# Mutating a nanobody against a Shewanella protein disulfide oxidoreductase

The surface this nanobody covers has a partly hydrophobic stretch of strands and loops on one side and a charged patch, including the end of a helix, on the other. It belongs to a protein disulfide oxidoreductase from Shewanella sp. SNU WT4, and the chain used may be just one domain. All structures and outcomes here are computational predictions, untested by experiment.

Target sequence: MFLISTYMQRHMISGAAPELSGQTSLHAPFILQSDPEPTLIYFWGTWCPACRMTSPAVNDLSKDNAVVSVAVSSGSNDDINQFMLSHDYQFAVINDDGELSKRWGAHALPAIYIVKQGEVQWVTSGVTSGWGLKVRMWLSQWL

Starting nanobody: EVQLVESGGGVVQPGGSLRLSCVASRIYSTPYKMAWYRQTPGNQRDWLATITARGKLRYADSVKGRFTVSRDNAKNTVYLQMNSLRPEDTALYYCRDRTRYYWGQGTLVTVSS

Here is the predicted structure of the unmutated complex.
Amino acid sequence: MFLISTYMQRHMISGAAPELSGQTSLHAPFILQSDPEPTLIYFWGTWCPACRMTSPAVNDLSKDNAVVSVAVSSGSNDDINQFMLSHDYQFAVINDDGELSKRWGAHALPAIYIVKQGEVQWVTSGVTSGWGLKVRMWLSQWL
Amino acid sequence: EVQLVESGGGVVQPGGSLRLSCVASRIYSTPYKMAWYRQTPGNQRDWLATITARGKLRYADSVKGRFTVSRDNAKNTVYLQMNSLRPEDTALYYCRDRTRYYWGQGTLVTVSS
């Protein structure tokens, strides 16, 4: 498990966070800022079975934390919005045709980045526990 | 398409108080995180305060101690209580859904004699 996780993460971006900007699936403009508070960035797809295990934890974190997501190859904005409604998810979704996932190195989904002050603080790929995410977000606020 | 509607803006004298309301009228669910911003002509929107679903509060230093944010989940409403108002608080005030990043349309506050 550890060696597989490390291998899957080998292409993920570290250091200075790349640009993340665009319109959400609800047509709201979003630009990732160099905020002092951490932002969780969640790369996923509606087609992704492993993402079904991670998305509930991401949605719960979005209740108190800055969260934005990128849905890769997940159809139209309407398809994404209907998916979010049916699952009662609120986190923002940027519809990606592959450019954002490539720029961030998010080749294996689900992929999660925690960014603070323009720097990537933590990365993961694959299924991640809800507690592990909560701890990482909490630690990122103090580090 | 129903989004966020601010109200309660108006003209008030320096030292006065005003309470702004932001009603989130959506068919899905009440936004988890809401924030207040303000904007003067020619400038970017300034963040003022944030309130989360679990009641976590954050304030900008410029308004800390004078402005209070609160929410009433039963009414799907977020409030900004503004006390000790100054002429420099004159601005267009916006609420924002910080979960989905929607903006309201704004309500004007004018502080003048």

Numbering runs sequentially along each chain, without an antibody scheme. At the start, the binder's CDR1 lies against target S62 to N65 and Q90, CDR2 faces target E37, D60, K63 and D64, and CDR3 reaches target L26, F30, V67 and A92. All mutations are in the binder, and each variant is made from and compared with the parent, the best design so far.

## Y28T and T99A

With Y28T in CDR1 and T99A in CDR3, the nanobody is predicted to bind much more weakly. In the parent, Y28 rests on target L85, while T99 touches target Q90 and makes a backbone-to-backbone hydrogen bond with target A92. Both side chains shrink, so lost packing is a plausible cause, but the variant has no reliable placement and the two effects cannot be separated.

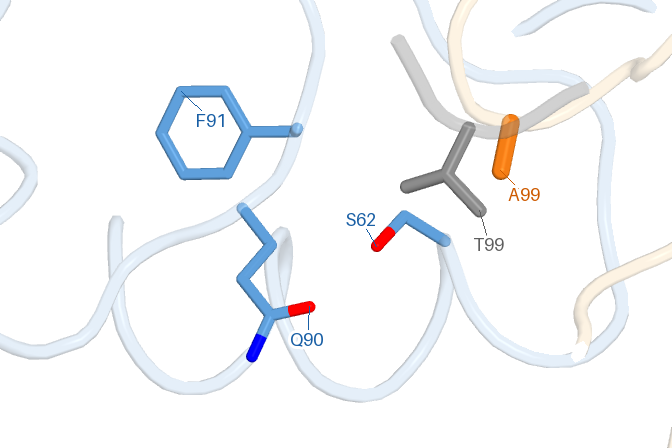
T99A near target S62, Q90 and F91, with the old side chain in gray, the new one in orange and target residues in blue. In every panel, a dashed line is a polar contact in that particular model; the discussion ignores those that don't recur across predictions.

## Y32E and Y101H

The variant carrying Y32E in CDR1 and Y101H in CDR3 ranks far lower. The parent's Y32 hydrogen-bonds to target N59 and lies against S62, K63 and Q90. Its Y101 covers target F30 and A92 and hydrogen-bonds to the backbone of V67. Glutamate and histidine offer less hydrophobic surface, and either could be why the model finds no convincing pose.

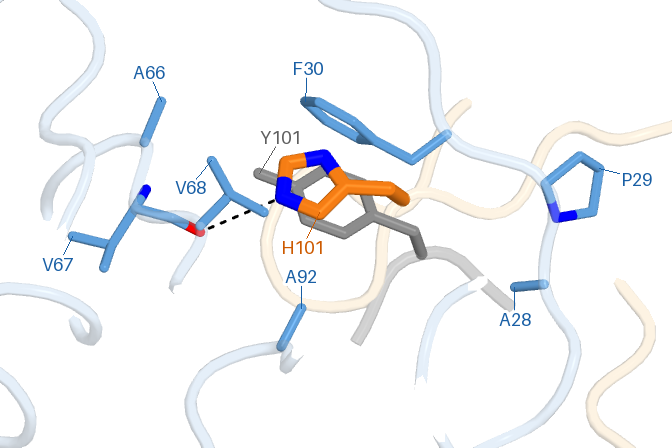
Y101H among target F30, V67, V68 and A92.

## Y101N and Y102F

Pairing Y101N with Y102F in CDR3 is expected to give a weaker binder. Asparagine still touches target F30, but loses A92 and the bond to the V67 backbone, probably for lack of reach. Phenylalanine, having no hydroxyl, trades the hydrogen bond to the target L26 backbone for packing on L26 and A28. Either mutation could contribute.

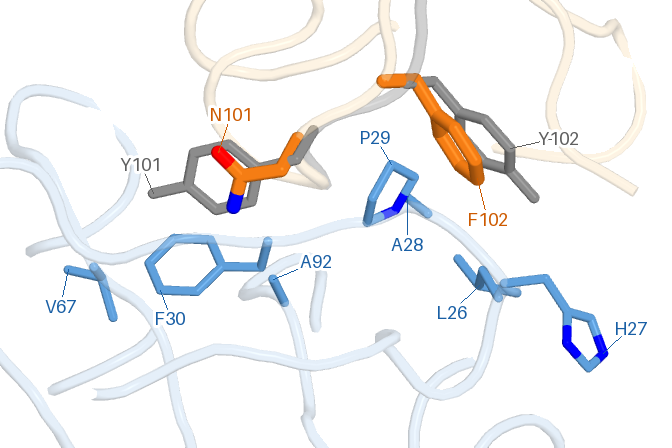
Y101N and Y102F beside target L26, A28, F30, V67 and A92.

## T30G

T30G in CDR1 is predicted to bind more tightly and becomes the parent. Threonine had a backbone hydrogen bond to target Q90, whereas glycine makes no lasting contact. Nearby, binder Y28, S29 and Y32 lose interactions with target L85, Q90 and N59, respectively. In exchange, binder K33 bonds to the target S62 backbone, and framework Y37 packs against and hydrogen-bonds to target D35. My inference is that glycine's backbone freedom lets the nanobody settle differently.

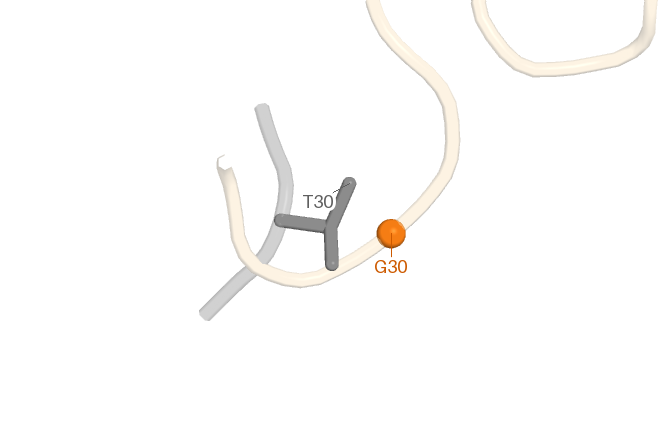
T30G, with no target residue close enough to be drawn.

## T50H and Y102I

Combining T50H in CDR2 with Y102I in CDR3 ranks far below the parent. T50 had hydrogen-bonded to target E37, and Y102 had touched target A28 and bonded to the L26 backbone. Histidine may crowd the acid, and isoleucine has no side-chain donor, but without a trustworthy pose neither explanation can be checked.

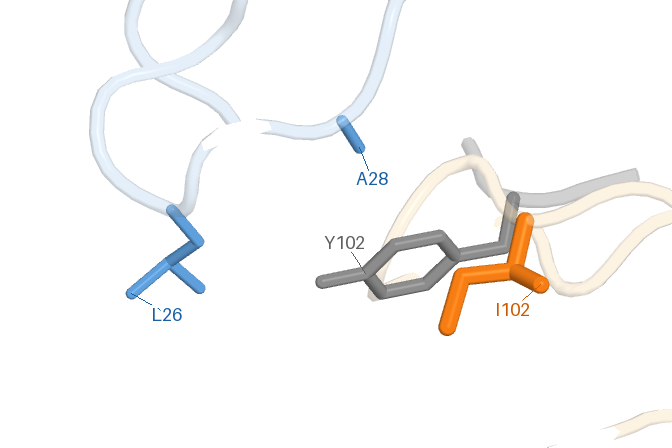
Y102I next to target L26 and A28.

## R58I

R58I in CDR2 is expected to be a much weaker binder. The arginine forms a salt bridge with target E37, touches Q141 and hydrogen-bonds to the D64 backbone. Isoleucine keeps none of this, and binder W47 and K56 also lose interactions with target E37 and D64. A short hydrocarbon seems poorly suited to a gap between acidic residues.

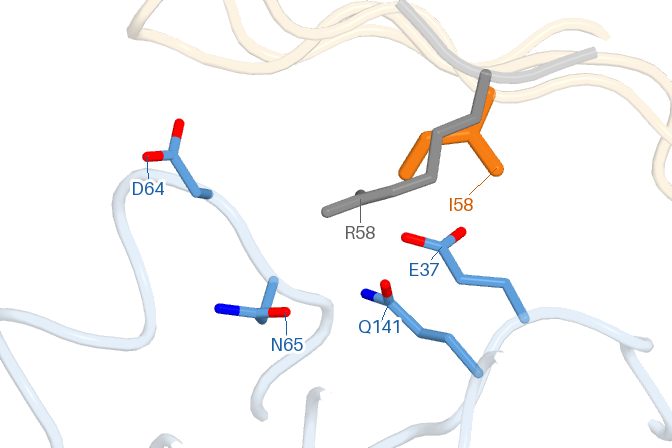
R58I facing target E37, D64, N65 and Q141.

## R100Y

The CDR3 mutation R100Y ranks higher and is carried forward alongside T30G. In the parent, arginine touches only target L26. Tyrosine spreads over L26, Q90 and F91, and binder T99 regains its backbone hydrogen bond with target A92. The benefit could come from the added packing or from removing a positive charge that has no acidic partner.

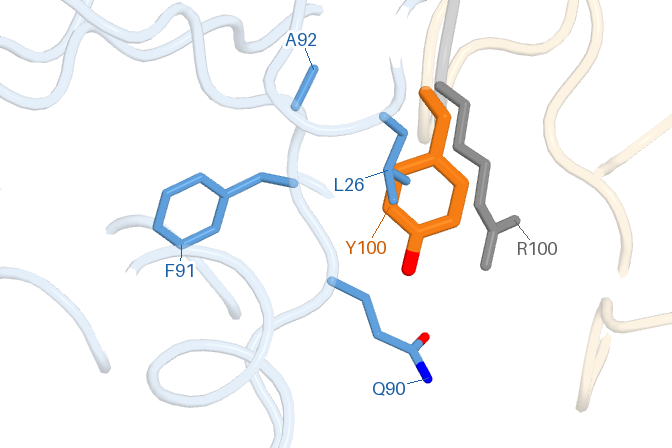
R100Y against target L26, Q90, F91 and A92.

## G30T

Restoring the CDR1 threonine with G30T is predicted to weaken binding. Neither residue holds a steady contact with the target. Binder Y101 picks up target V68, but the hydrogen bond from binder W47 to target E37 goes, as does a backbone bond between binder R54 and target D64. Glycine is thus preferred in both backgrounds, presumably through an indirect effect on the loop.

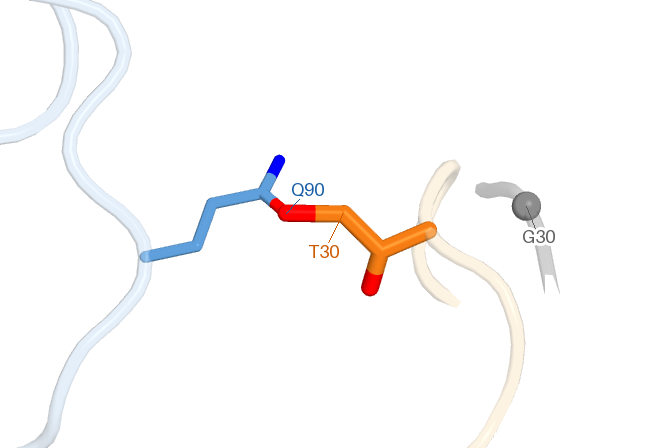
G30T near target Q90.

## Y100W

Y100W in CDR3 ranks about level with the parent, so tyrosine stays. Tryptophan keeps target L26, Q90 and F91 and adds A92, while binder Y101 reaches target V68. There is room for the larger ring, but the extra contact brings no evident benefit.

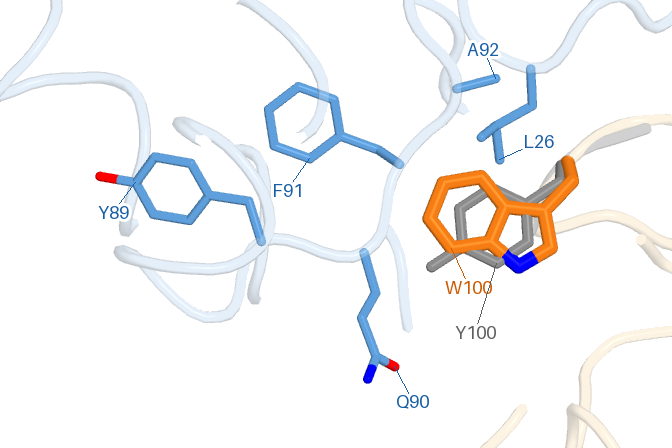
Y100W beside target L26, Q90, F91 and A92.

## Y100E

With Y100E, predicted binding is essentially unchanged, and the parent stands. Glutamate retains target L26 but gives up Q90 and F91. Elsewhere, binder R96 gains a bond to the target I31 backbone, while binder K33, R54 and T99 each lose a contact. A ring is apparently unnecessary here. Since tyrosine, tryptophan and glutamate fare alike, the earlier gain may owe more to removing arginine.

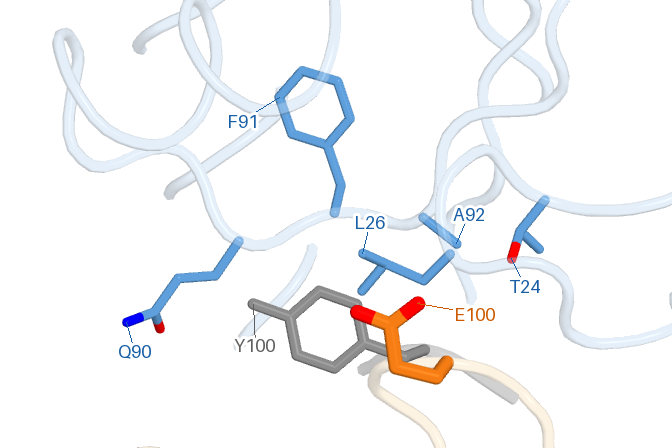
Y100E near target L26, Q90, F91 and A92.

## Y101I

A much weaker binder is expected from Y101I in CDR3. Tyrosine lies across target F30, V67 and A92 and bonds to the V67 backbone, whereas isoleucine touches only target F30 and I31. A new salt bridge from binder R96 to target D35 does not compensate. Hydrophobicity alone seems insufficient, and the site probably needs tyrosine's length, flat ring or hydroxyl.

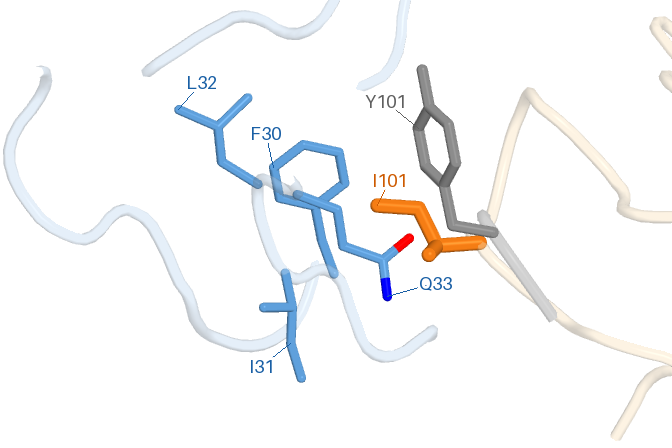
Y101I near target F30, I31, L32 and Q33, with the old binder laid onto the new pose.

## K33I and R98K

Together, K33I in CDR1 and R98K in CDR3 are predicted to bind more tightly, and both pass into the parent. K33 had bonded to the target S62 backbone and touched K63. Isoleucine gives up that bond but packs along target K63, D64 and N65, and takes a positive charge away from K63. At binder position 98, arginine paired only with target E37, while lysine bridges both D35 and E37. Binder R54 also loses a close like-charge approach to target K63 and gains a bond to the D60 backbone. Better packing and charge placement are both plausible, and neither mutation can be credited alone.

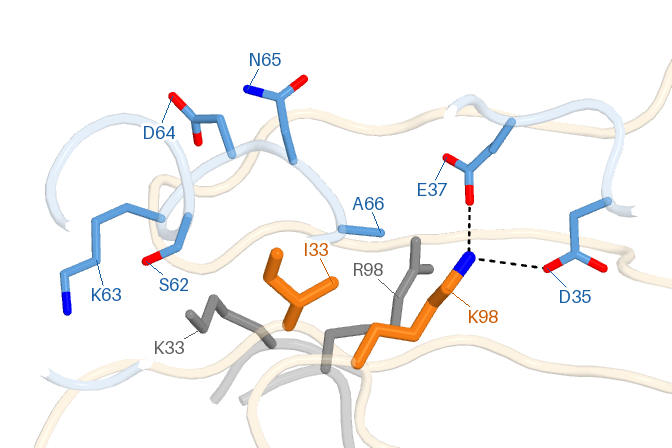
K33I and R98K with target D35, E37, K63, D64 and N65.

## G55D

G55D in CDR2 leaves the ranking about where it was and is not kept. Neither glycine nor aspartate settles against the target, so the new charge probably sits too far from the acidic surface to matter.

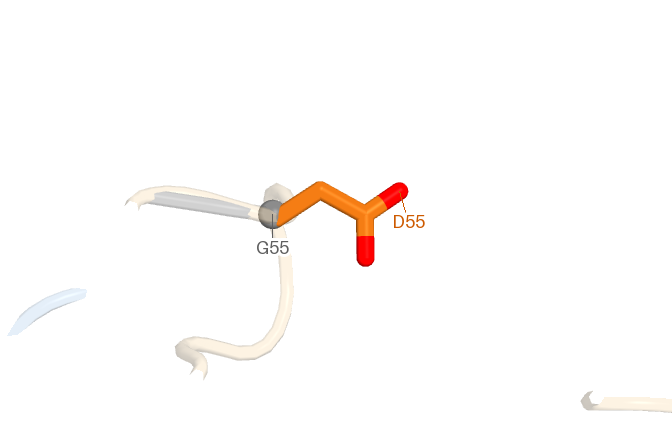
G55D, with no target residue near enough to be shown.

## R96N and K98D

Making R96N and K98D in CDR3 drops the variant far below the parent. R96 only grazes target F30, I31 and Q33, but K98 makes salt bridges to target D35 and E37. Neither replacement holds a contact, and framework Y37 and W47 lose their contacts with target D35 and P36, respectively. Repulsion between the new aspartate and the two acids is the likeliest cause, although R96N may contribute.

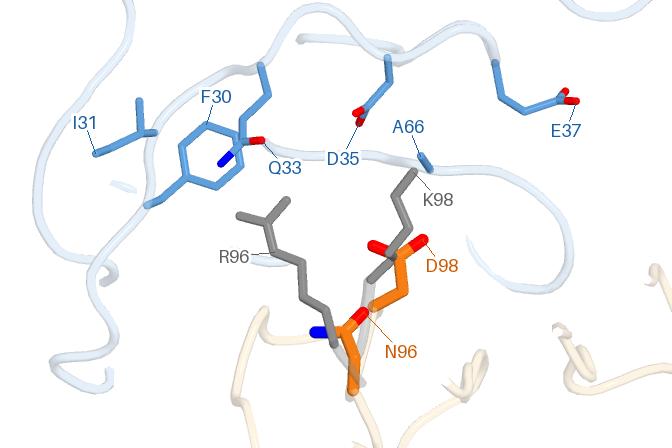
K98D and R96N near target F30, I31, Q33, D35 and E37.

## R58K and Y100G

R58K in CDR2 with Y100G in CDR3 is predicted to bind far more weakly. Lysine preserves the salt bridge to target E37 and bonds to the D64 backbone, but loses arginine's packing on E37 and Q141. Glycine gives up target L26 and Q90, and the hydrogen bonds from binder T99 and Y102 to the target A92 and L26 backbones disappear too. CDR3 may become too flexible, though the lysine could share responsibility.

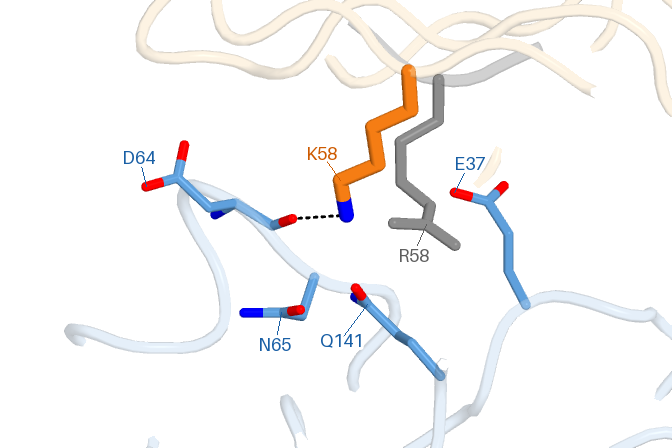
R58K facing target E37, D64, N65 and Q141.

## Y101R

The variant with Y101R in CDR3 is expected to be a far weaker binder. Tyrosine sits against target F30, V67, V68 and A92. Arginine leaves that patch for a salt bridge with target D35 and a hydrogen bond to T39, and the nanobody shifts, losing contacts at binder I33, Y37 and W47. The new polar interactions appear to be a poor exchange for a well-seated ring.

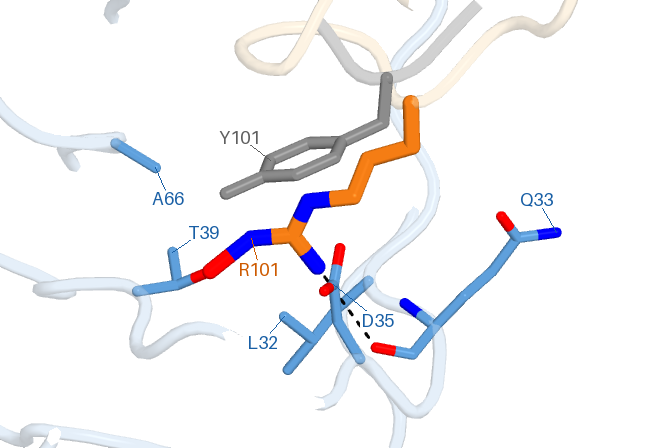
Y101R near target Q33, D35, T39 and A66, with the old binder laid onto the new pose.

## K56L

K56L in CDR2 makes little difference to predicted binding, and lysine is retained. Leucine still leans on target D64 but cannot form the salt bridge. That bridge may be dispensable because binder T52 and R54 already engage the same acid.

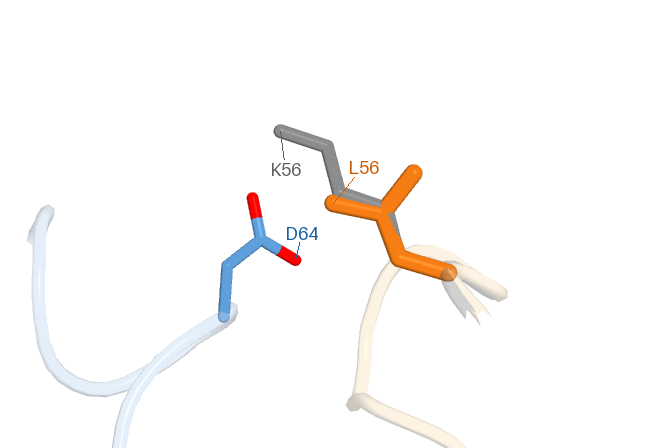
K56L beside target D64.

## Y102N

Y102N in CDR3 ranks much the same as the parent and is not adopted. Asparagine loses the hydrogen bond to the target L26 backbone and only brushes A28, so these contacts seem to add little. This hints that T50H and Y101N mattered more than their partner mutations at position 102, although those replacements were different.

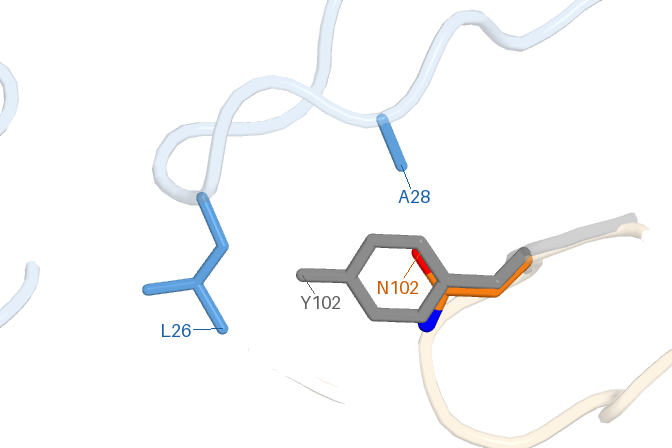
Y102N next to target L26 and A28.

## The resulting nanobody

The best design carries T30G, K33I, R98K and R100Y. It ranks far higher than the starting nanobody, and its interface is modelled with confidence.

Final sequence: EVQLVESGGGVVQPGGSLRLSCVASRIYSGPYIMAWYRQTPGNQRDWLATITARGKLRYADSVKGRFTVSRDNAKNTVYLQMNSLRPEDTALYYCRDKTYYYWGQGTLVTVSS

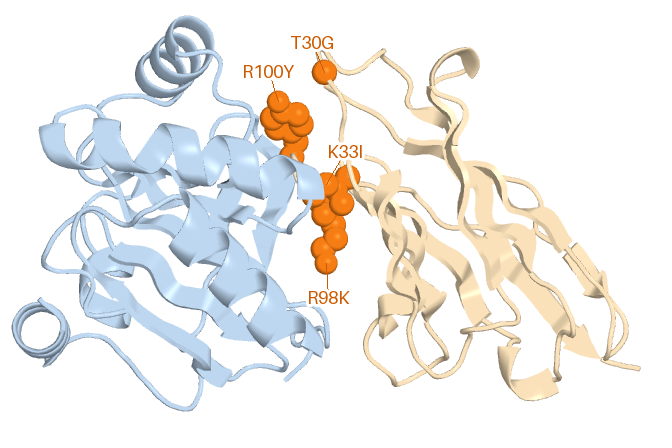
The whole final complex, with the target in pale blue, the binder in pale orange and the side chains that differ from the start as orange spheres.

## What this target wants from a binder

The predictions favor two anchors. One is tyrosine at binder position 101, packed against target F30, V67, V68 and A92 and bonded to the V67 backbone. The other is positive charge facing target D35 and E37, supplied by binder R58 and K98 and supported by hydrogen bonds from Y37, W47 and T50. Binder T52, A53 and R54 hold the target's D60 to D64 segment, though they were never varied.

In CDR1, the models prefer glycine at position 30, and isoleucine at 33 is favored in combination with lysine at 98. Binder position 100 accepts tyrosine, tryptophan or glutamate, while arginine ranks lower. Positions 55, 56 and 102 each tolerate the single mutation tried.

The predictions argue against replacing binder Y101 or R58 and, less directly because the mutations came in pairs, against an acid at 98, histidine at 50 or glycine at 100. They give no reason to pursue extra contacts for their own sake, especially a new salt bridge that comes at the cost of an anchor.